Designing an antibody against immunity protein Imm1

The target is immunity protein Imm1 from Pseudonocardiaceae, or possibly one domain of it, and the binder is an antibody Fv with a heavy and a light variable domain. Every structure and outcome here is a computer prediction, unconfirmed by experiment.

Target sequence: MTSTLARHESYDIAAMTDADALIAMMTTVNGERRTPEAGVLWWLFNSADPTHELIVGVRGDRGCLLWGTAEASFRPADGLNTDHVPYFTWQGHDFEQDPGVETPVERVYQAVREYVTTGQRPTCVQWVPAPL

Starting design: VH: QVQLQESGPGLVKPSETLSLTCAVSGYSISSYTIWGWIRQPPGKGLEWIGSIYSRGYTFYNPSLKSRVTISVDTSKNQFSLKLSSVTAADTAVYYCAGRSLIDSSKENWGQGTLVTVSS VL: QSVLTQPPSVSAAPGQKVTISCSGSSSNIGYGFVSWYQQLPGTAPKKLIYDNNKRPSGIPDRFSGSKSGTSATLGITGLQTGDEADYYCGTGDFDLGTVFGGGTKLEIK

Co-folded model of the target and the binder:
């Protein structure tokens, strides 16, 4: 059976049984990016616990990761980018990313799989506070 | 019950800055919601001006981007629009709206406020 | 000229059905999700359809939406005089952000 996830700017992980369709969609979008220098990102939410979000993006061999609450934002401790990097939502909105948010893209997929499975902040990432 | 209410001057002189505020009640502006401004010139269609996500990320219509600033004030549960260097072409009804990222069925609009640009 | 093209007007009698088209491109309707809005005279737009074909709570099932390729369609059956309004499609666009159709005036005759 094939399972094709409809493309959207955000996804509710509580409505998912596993991450395979989501990661497949992100991988496909990563290969189809209209501007090679810019990434695409999404909001992931857990409707069973709507107090947190995981923002994820893909940009070739890198991607971005942010964990957010109403009060705070967190980024990877070992973020790779030293400058701002352009990312866009699936709806084409410019959502430029600050320094220190990028990781190897494989870690983005690992974080997505963990978040879908556990509903909790991915432990495959060492998180530190981000400004704002 | 979520309610949005636009406020600001209804008359703005050419070359000045149009400034509007949207007060949000019944819902936190820090929620996972995209807050937006849309305008409609009299007798014409809808034009998206820009949006803001609660953490200050802004998204602007490219045709207006050089003149638009959207900001949020979480302590007042409000967001605002500034449109600089206005002309008669900026005369429109201005709406604020909120679109939930968690539940795509949820979208709320204010009632709209007419802003006229005239000498 | 609007990025999304709608007919300027459509008309039908009470009890009949009507469809309103919205034509776009691969930059917008071709991949995104389409919303439809009803704007009664003197009021703000009200969302009728989200995510191409879903209805918010409180919208009767005589309103329907569909999407095929780069086009979308709003269907309204069992037309009532209170349906007389302007109808807009909207979606995201890779280059322009949020875009709307030019609007369609529905007249009930």
């Amino acid at each position: 059976m094939t399972s094709t996830l409809a493309r959207h700017e955000s996804y509710d992980i509580a409505a998912m049984t596993d991450a395979d369709a989501l990661i497949a969609m992100m991988t496909t979008v990563n290969g189809e990016r209209r501007t090679p220098e810019a990434g695409v990102l999404w909001w992931l939410f857990n409707s069973a616990d709507p107090t947190h979000e995981l923002i994820v993006g893909v940009r070739g061999d890198r991607g971005c990761l942010l964990w957010g609450t109403a009060e705070a934002s967190f980024r990877p401790a070992d973020g790779l980018n030293t400058d701002h990097v352009p990312y866009f939502t699936w709806q084409g909105h410019d959502f430029e990313q600050d320094p220190g948010v990028e990781t190897p893209v494989e870690r983005v997929y690992q974080a997505v799989r963990e978040y879908v499975t556990t509903g909790q902040r991915p432990t495959c990432v060492q998180w530190v506070p981000a400004p704002l | 019950q979520v309610q949005l209410q636009e406020s600001g001057p209804g008359l703005v002189k050419p070359s000045e800055t149009l400034s509007l505020t949207c007060a949000v009640s019944g819902y936190s502006i820090s929620s996972y919601t995209i807050w937006g401004w849309i305008r409609q010139p009299p007798g014409k269609g809808l034009e998206w001006i820009g949006s803001i996500y609660s953490r200050g990320y802004t998204f602007y219509n490219p045709s207006l981007k050089s003149r638009v600033t959207i900001s949020v004030d979480t302590s007042k549960n409000q967001f605002s629009l500034k449109l600089s260097s206005v002309t008669a072409a900026d005369t429109a009804v201005y709406y604020c709206a909120g679109r939930s990222l968690i539940d795509s069925s949820k979208e709320n609009w204010g009632q709209g406020t007419l802003v006229t640009v005239s000498s | 000229q609007s990025v999304l093209t709608q007919p300027p007007s459509v008309s039908a009698a009470p009890g009949q059905k009507v469809t309103i088209s919205c034509s776009g491109s691969s930059s917008n309707i071709g991949y995104g999700f389409v919303s439809w809005y009803q704007q009664l005279p003197g009021t703000a737009p009200k969302k009728l359809i989200y995510d191409n074909n879903k209805r918010p709570s409180g919208i009767p099932d005589r309103f329907s939406g569909s999407k095929s390729g780069t086009s979308a369609t709003l269907g309204i059956t069992g037309l009532q005089t209170g349906d007389e309004a302007d109808y807009y499609c909207g979606t995201g666009d890779f280059d322009l952000g949020t875009v709307f159709g030019g609007g369609t005036k529905l007249e009930i005759k």

Numbering runs sequentially along each chain rather than following an antibody scheme. Binder residues are labelled heavy or light, and unlabelled residues belong to the target.

The starting design lays its heavy chain across the strand residues W43, F45 and E53, using heavy Y32, I34, Y53 and L101. Heavy F59 reaches from W43 to the stretch from H93 to F95, and heavy R99 pairs with E9. The light chain meets the loops that carry H8, R34, W90 and Q91. Each variant is made from, and compared with, the best design so far, which we call the template.

1. Our model suggests that light G97K greatly hinders recognition of the target. This CDR-L3 glycine only grazes Q91 and H93, and with lysine in its place no reliable pose emerges. Glycine fits tight spaces and allows unusual backbone angles, so a long, charged side chain may crowd the interface or distort the loop. The template stays as it is.

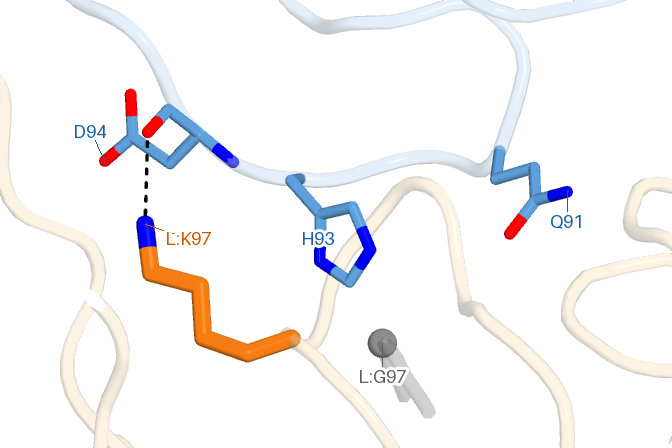
Light G97K near target Q91, H93 and D94, with the old side chain in gray, the new one in orange and target residues in blue. Only one of the repeated predictions is pictured each time, with dashes for its possible hydrogen bonds; the text follows the consensus of the predictions, so the two can differ.

2. For the heavy L101V variant, the predicted affinity declines sharply. The CDR-H3 leucine rests against E9, W43 and F45 while its backbone hydrogen-bonds to S10. The valine version cannot be placed with confidence. Valine is just as nonpolar but one carbon shorter, and it probably lacks the reach to fill this part of the surface. Leucine stays.

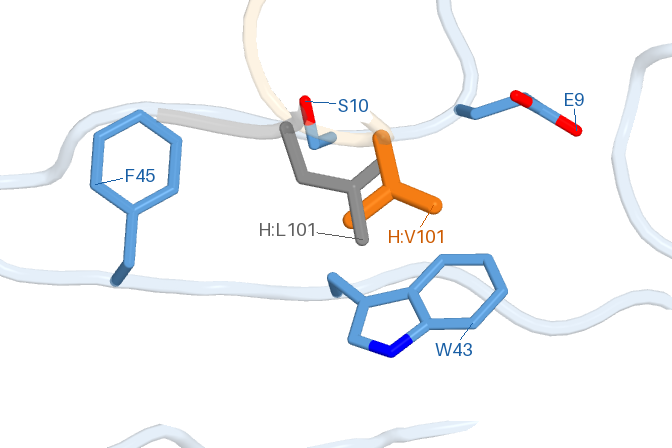
Heavy L101V with target E9, S10, W43 and F45.

3. Set heavy Y53I against the template, and the variant is predicted to bind much more weakly. In CDR-H2, the tyrosine lies against W43 and E53 and hydrogen-bonds to E53. Isoleucine yields no dependable complex. It offers a greasy surface but nothing that can bond to a carboxylate, which may be why it suits this half-aromatic, half-acidic spot so poorly. We keep the template.

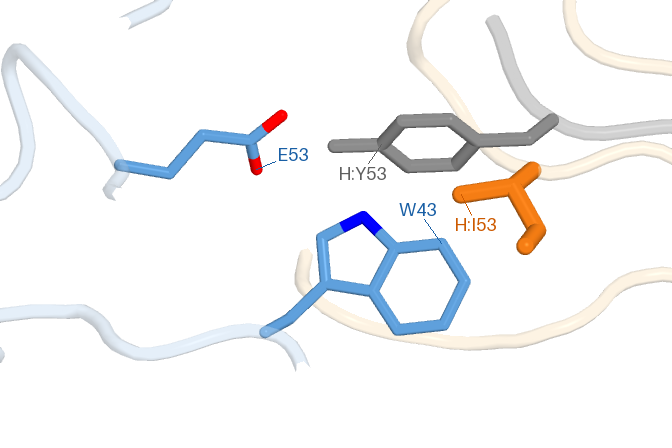
Heavy Y53I beside target W43 and E53.

4. With heavy T58H and heavy R99S, the modelled binder appears to hold the target far less tightly. Heavy T58 in CDR-H2 just brushes D94, whereas heavy R99 in CDR-H3 forms a salt bridge with E9. The variant has no trustworthy pose. A short, neutral serine cannot replace that charge pair, making it the likelier culprit, but the two changes are not tested apart. Neither is kept.

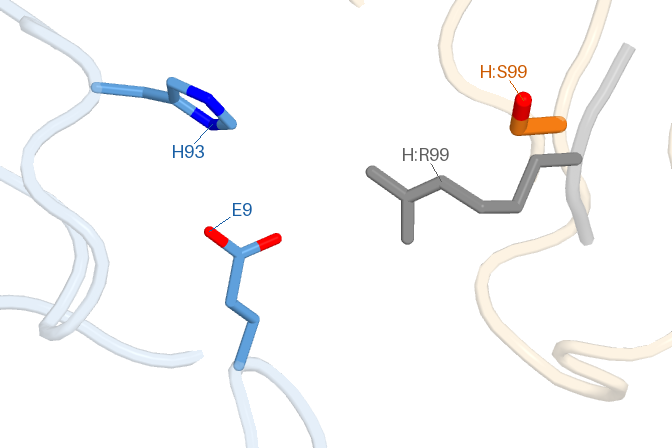
Heavy R99S with target E9 and H93.

5. The model suggests that light G92T strongly impairs recognition. This CDR-L3 glycine hydrogen-bonds to Q91 through its backbone, and with threonine the binder finds no convincing placement. A backbone contact requires a close approach, so a branched side chain could get in the way or bend the loop out of position. The glycine remains.

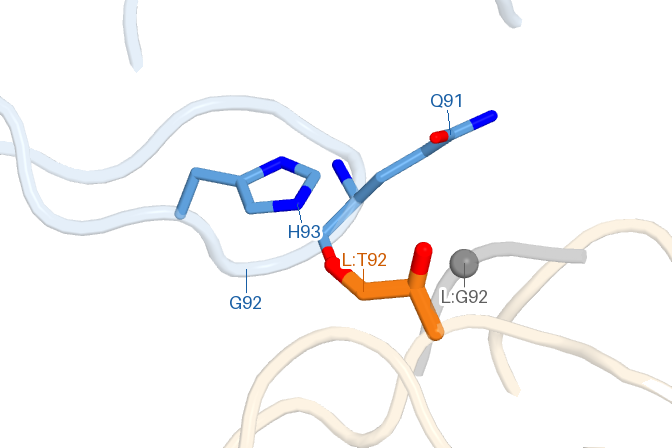
Light G92T near target Q91, G92 and H93.

6. For heavy F59Q, the computed affinity declines. The CDR-H2 phenylalanine touches W43, H93, D94 and F95, while glutamine keeps only D94, adding a hydrogen bond to its backbone. Heavy I34 and Y57 pick up new packing, but heavy W48 loses H93, heavy L101 loses F45, and the salt bridge from heavy K65 to D94 breaks. A ring seems better suited than a polar amide to this cluster of aromatic residues. The template is unchanged.

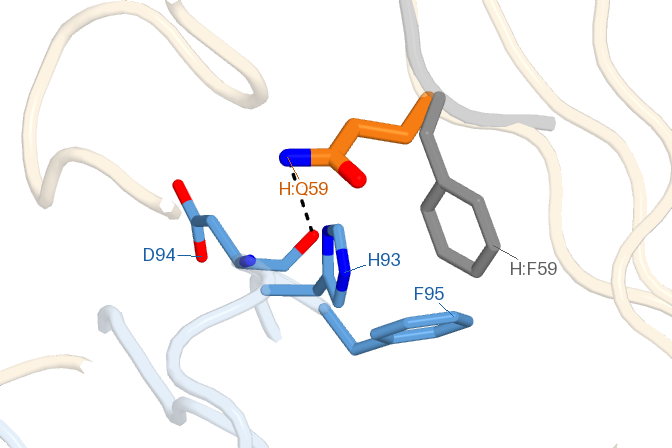
Heavy F59Q with target H93, D94 and F95, the old binder laid onto the new pose.

7. Comparing heavy Y53D plus light F33L with the template, the variant is expected to bind far more weakly. Heavy Y53 had covered W43 and bonded to E53, and light F33 in CDR-L1 had rested on H8, E9 and Q91. No credible pose survives. Aspartate would bring a negative charge toward E53, and leucine gives up a flat ring, so either could contribute. Both are set aside.

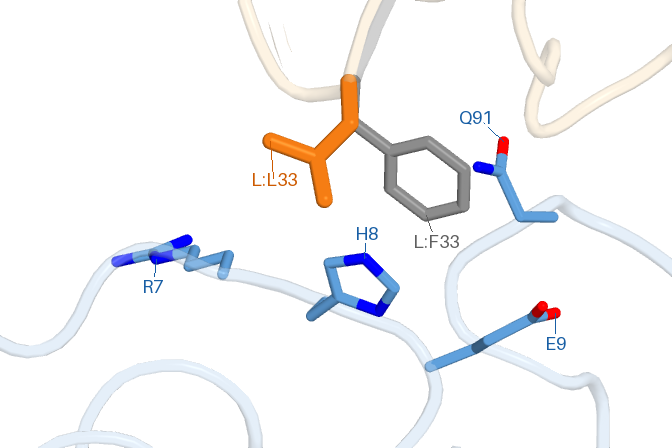
Light F33L with target R7, H8, E9 and Q91, the variant laid onto the earlier design's pose.

8. With heavy Y32L, the binder appears in the prediction to grip the target more tightly. The CDR-H1 tyrosine spreads over F45, P50, H52 and E53, while leucine touches only F45 and E53. Heavy L101 also loses F45, and light D95 loses its salt bridge with R34. A compact nonpolar side chain may sit more comfortably against F45, but these contacts, all losses, do not explain the gain. This variant becomes the template.

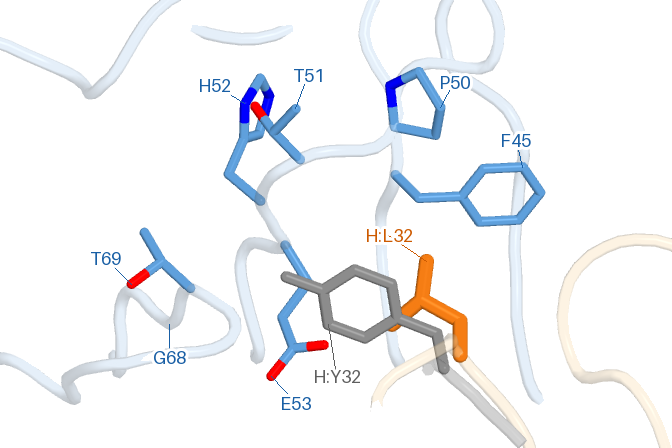
Heavy Y32L among target F45, P50, T51, H52, E53, G68 and T69.

9. Our model indicates that heavy Y53V with heavy F59L severely hinders recognition. The pair removes two CDR-H2 rings that both lean on W43, one also bonding to E53 and the other extending to H93, D94 and F95. The resulting complex is too uncertain to read. Smaller aliphatic side chains plausibly leave this surface poorly covered, though we cannot divide the blame. The template keeps both rings.

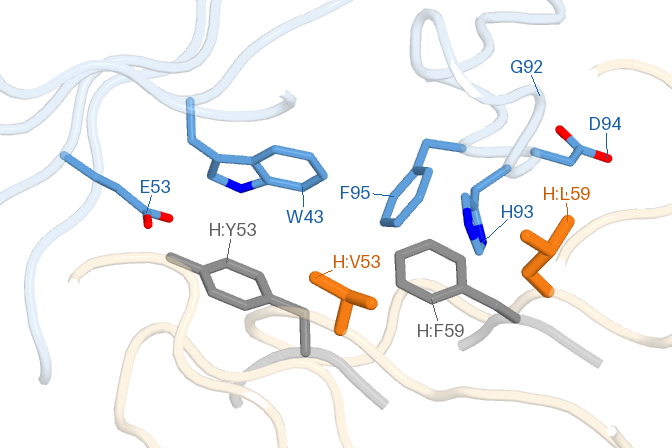
Heavy F59L and Y53V with target W43, E53, G92, H93, D94 and F95.

10. For the light F33Y variant, affinity is predicted to fall. In the current template the phenylalanine contacts H8, E9, W90 and Q91. Tyrosine hydrogen-bonds to E9 and Q91 and still touches H8, but no longer packs against E9 or W90. Light D95 regains R34, while light Y31 loses a bond to the backbone of G92. The new hydrogen bonds may not repay the cost of burying a hydroxyl and losing packing. Phenylalanine stays.

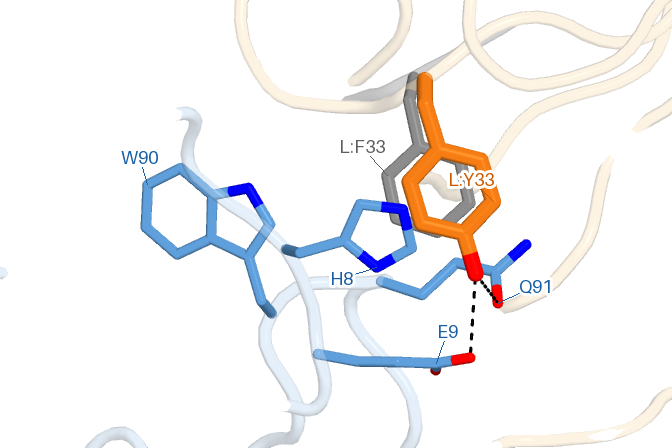
Light F33Y with target H8, E9, W90 and Q91.

11. Put heavy L101V plus light F33N next to the template, and the variant's predicted binding is much weaker. This time the valine can be placed: it keeps W43 and the backbone bond to S10 but loses E9. Asparagine trades all the ring's packing for hydrogen bonds to H8 and the backbone of R7. Heavy Y53 and light F94 gain some packing, and heavy S104 loses its bond to H8. Valine fared badly alone, so asparagine's share is unclear. Neither carries forward.

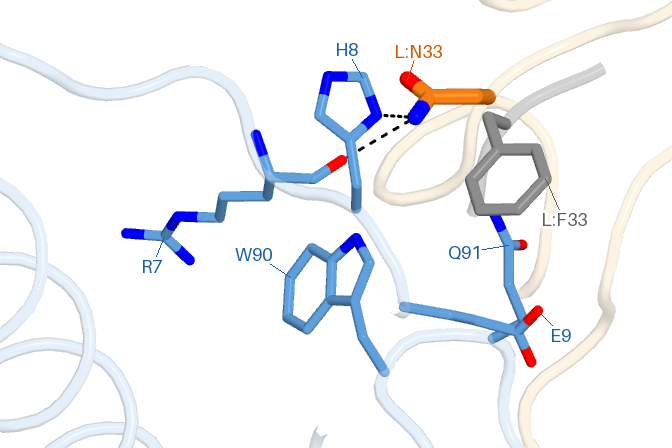
Light F33N with target R7, H8, E9, W90 and Q91.

12. With heavy S104L, the modelled binder appears to bind less tightly. The CDR-H3 serine hydrogen-bonds to H8, whereas leucine makes only glancing contact with S10. Light Y31 also loses its bond to the backbone of G92, and light F33 comes away from E9. The change seems to surrender a polar contact without finding a nonpolar pocket in return. We retain the serine.

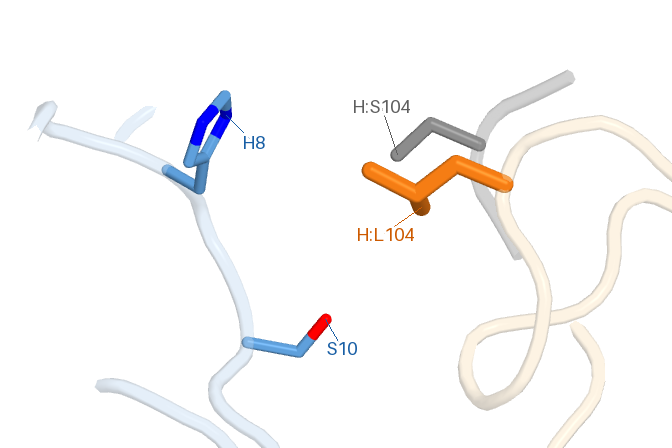
Heavy S104L near target H8 and S10.

13. The model suggests that heavy I34V together with heavy Y53S greatly reduces recognition. Heavy I34 in CDR-H1 and heavy Y53 both press on W43, and shortening them leaves no reliable pose. Serine has a hydroxyl, as tyrosine does, but is probably too short to deliver it to E53 or to cover W43. The valine's own effect is unknown. The template stands.

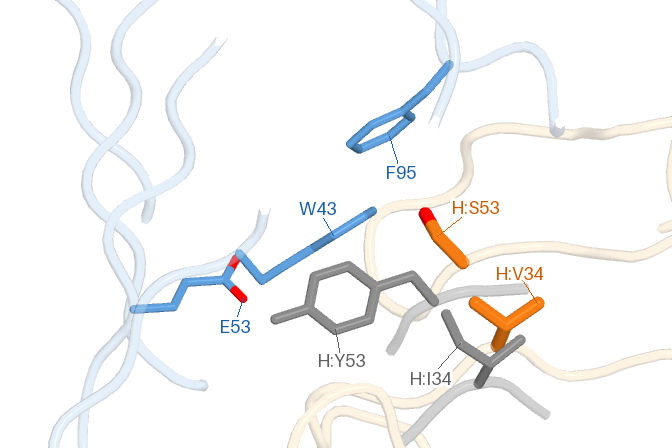
Heavy Y53S and I34V with target W43, E53 and F95.

14. For light G32I, the predicted affinity improves. This CDR-L1 glycine has no consistent contact with the target, while isoleucine settles against Q91, and light F94 gains packing on W90. Light Y31 loses its bond to the backbone of G92, and light F33 loses E9. Unlike the two CDR-L3 glycines, this one appears to have room beside it that a nonpolar side chain can usefully fill. The variant is our new template.

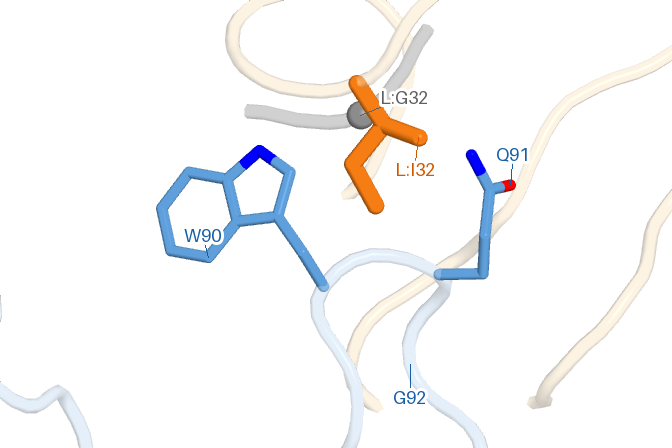
Light G32I near target W90, Q91 and G92.

15. Measuring heavy Y53R plus light Y31R against the template in the model, the variant is predicted to bind more tightly. Heavy R53 keeps W43, adds F45 and replaces the hydrogen bond to E53 with a salt bridge. Light R31 in CDR-L1 keeps tyrosine's packing and backbone bond with W90 and also touches R34, despite their like charges. Heavy R55 trades packing on T69 for G68 and a bond to the backbone of A72. Heavy Y57 gains W43 as heavy I34 loses it, and heavy L32 leaves E53. Arginine's long stem and positive tip look well matched to W43 and E53, but neither change is tested alone. Both enter the template.

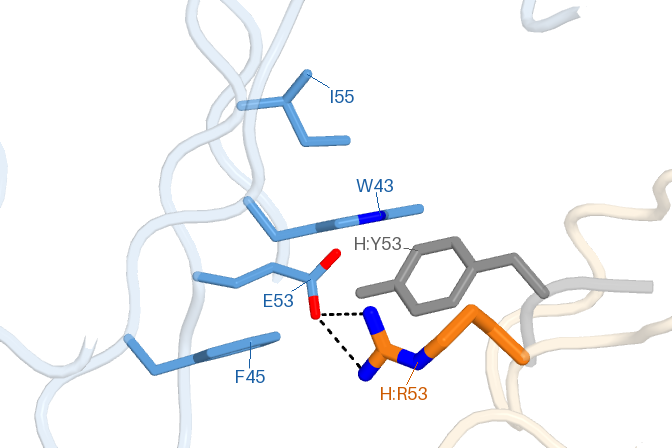
Heavy Y53R with target W43, F45, E53 and I55.

16. With heavy I102F and light F94V, the binder appears, by prediction, to bind far less tightly. Heavy I102 in CDR-H3 sits against D12 and F45, and light F94 in CDR-L3 spans R34, F88, W90 and G92. The variant gives no dependable pose. The larger ring might crowd the first site, or the small valine might leave a gap at the second. Both changes are dropped.

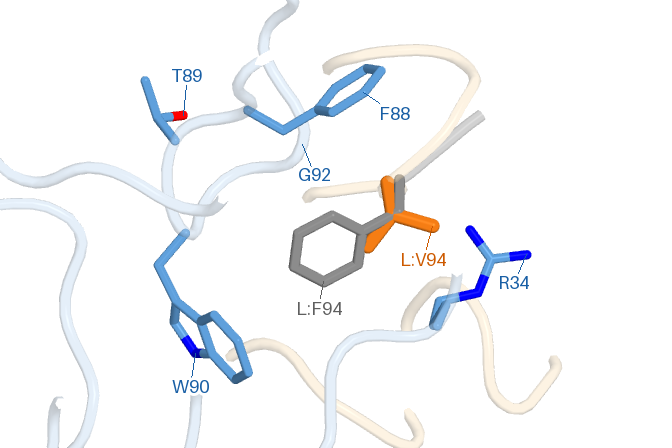
Light F94V with target R34, F88, T89, W90 and G92, the variant laid onto the earlier design's pose.

17. Our model suggests that heavy R53D with light I32L badly hinders recognition. The binder shifts to a different pose. Aspartate makes no lasting contact where arginine had touched W43 and F45 and paired with E53, and light L32 lands on W43 instead of Q91. Repulsion from E53 is a plausible cause, although the leucine's part cannot be separated. The template is retained.

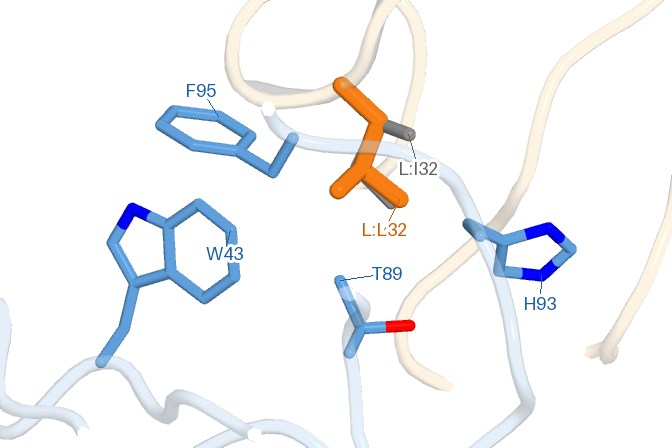
Light I32L with target W43, T89, H93 and F95, the old binder laid onto the new pose.

The best design overall is variant 15, which carries heavy Y32L and Y53R with light Y31R and G32I. Its interface is modelled with confidence, and it is predicted to bind far better than the starting design.

Final design: VH: QVQLQESGPGLVKPSETLSLTCAVSGYSISSLTIWGWIRQPPGKGLEWIGSIRSRGYTFYNPSLKSRVTISVDTSKNQFSLKLSSVTAADTAVYYCAGRSLIDSSKENWGQGTLVTVSS VL: QSVLTQPPSVSAAPGQKVTISCSGSSSNIGRIFVSWYQQLPGTAPKKLIYDNNKRPSGIPDRFSGSKSGTSATLGITGLQTGDEADYYCGTGDFDLGTVFGGGTKLEIK

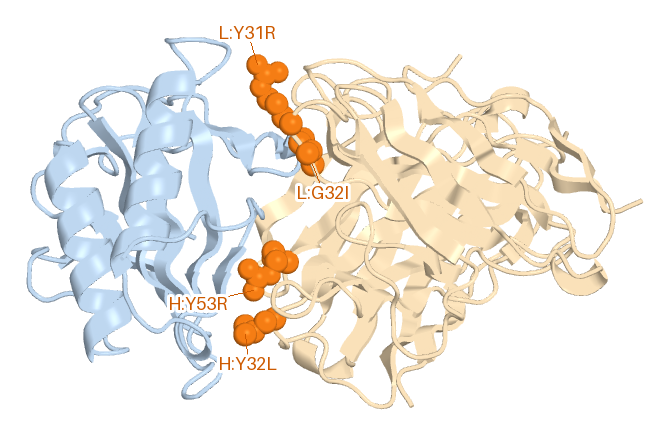
The whole final complex, with the target in pale blue, the binder in pale orange and the side chains that differ from the start as orange spheres.

What does Imm1 want from a binder? The predictions favor broad coverage of W43 and F45, with polar partners for the neighboring glutamates. Heavy position 53 does best with a long side chain that both packs on W43 and bonds to E53, as tyrosine and arginine do. They also favor an aromatic ring at heavy 59, leucine at heavy 32 and 101, and a small hydrogen-bonding residue at heavy 104. Heavy R99, paired with E9, and heavy I102 look worth keeping, though each was changed only alongside another residue.

On the light chain, the predictions favor isoleucine at 32 against Q91, phenylalanine at 33 beside H8, and glycine at 92 and 97. Light R31 and F94 cover R34 and W90 in the best design, with their individual value less certain. The things to avoid are short or acidic side chains facing E53, added bulk at the CDR-L3 glycines, and trading ring packing for hydrogen bonds at heavy 59 or light 33.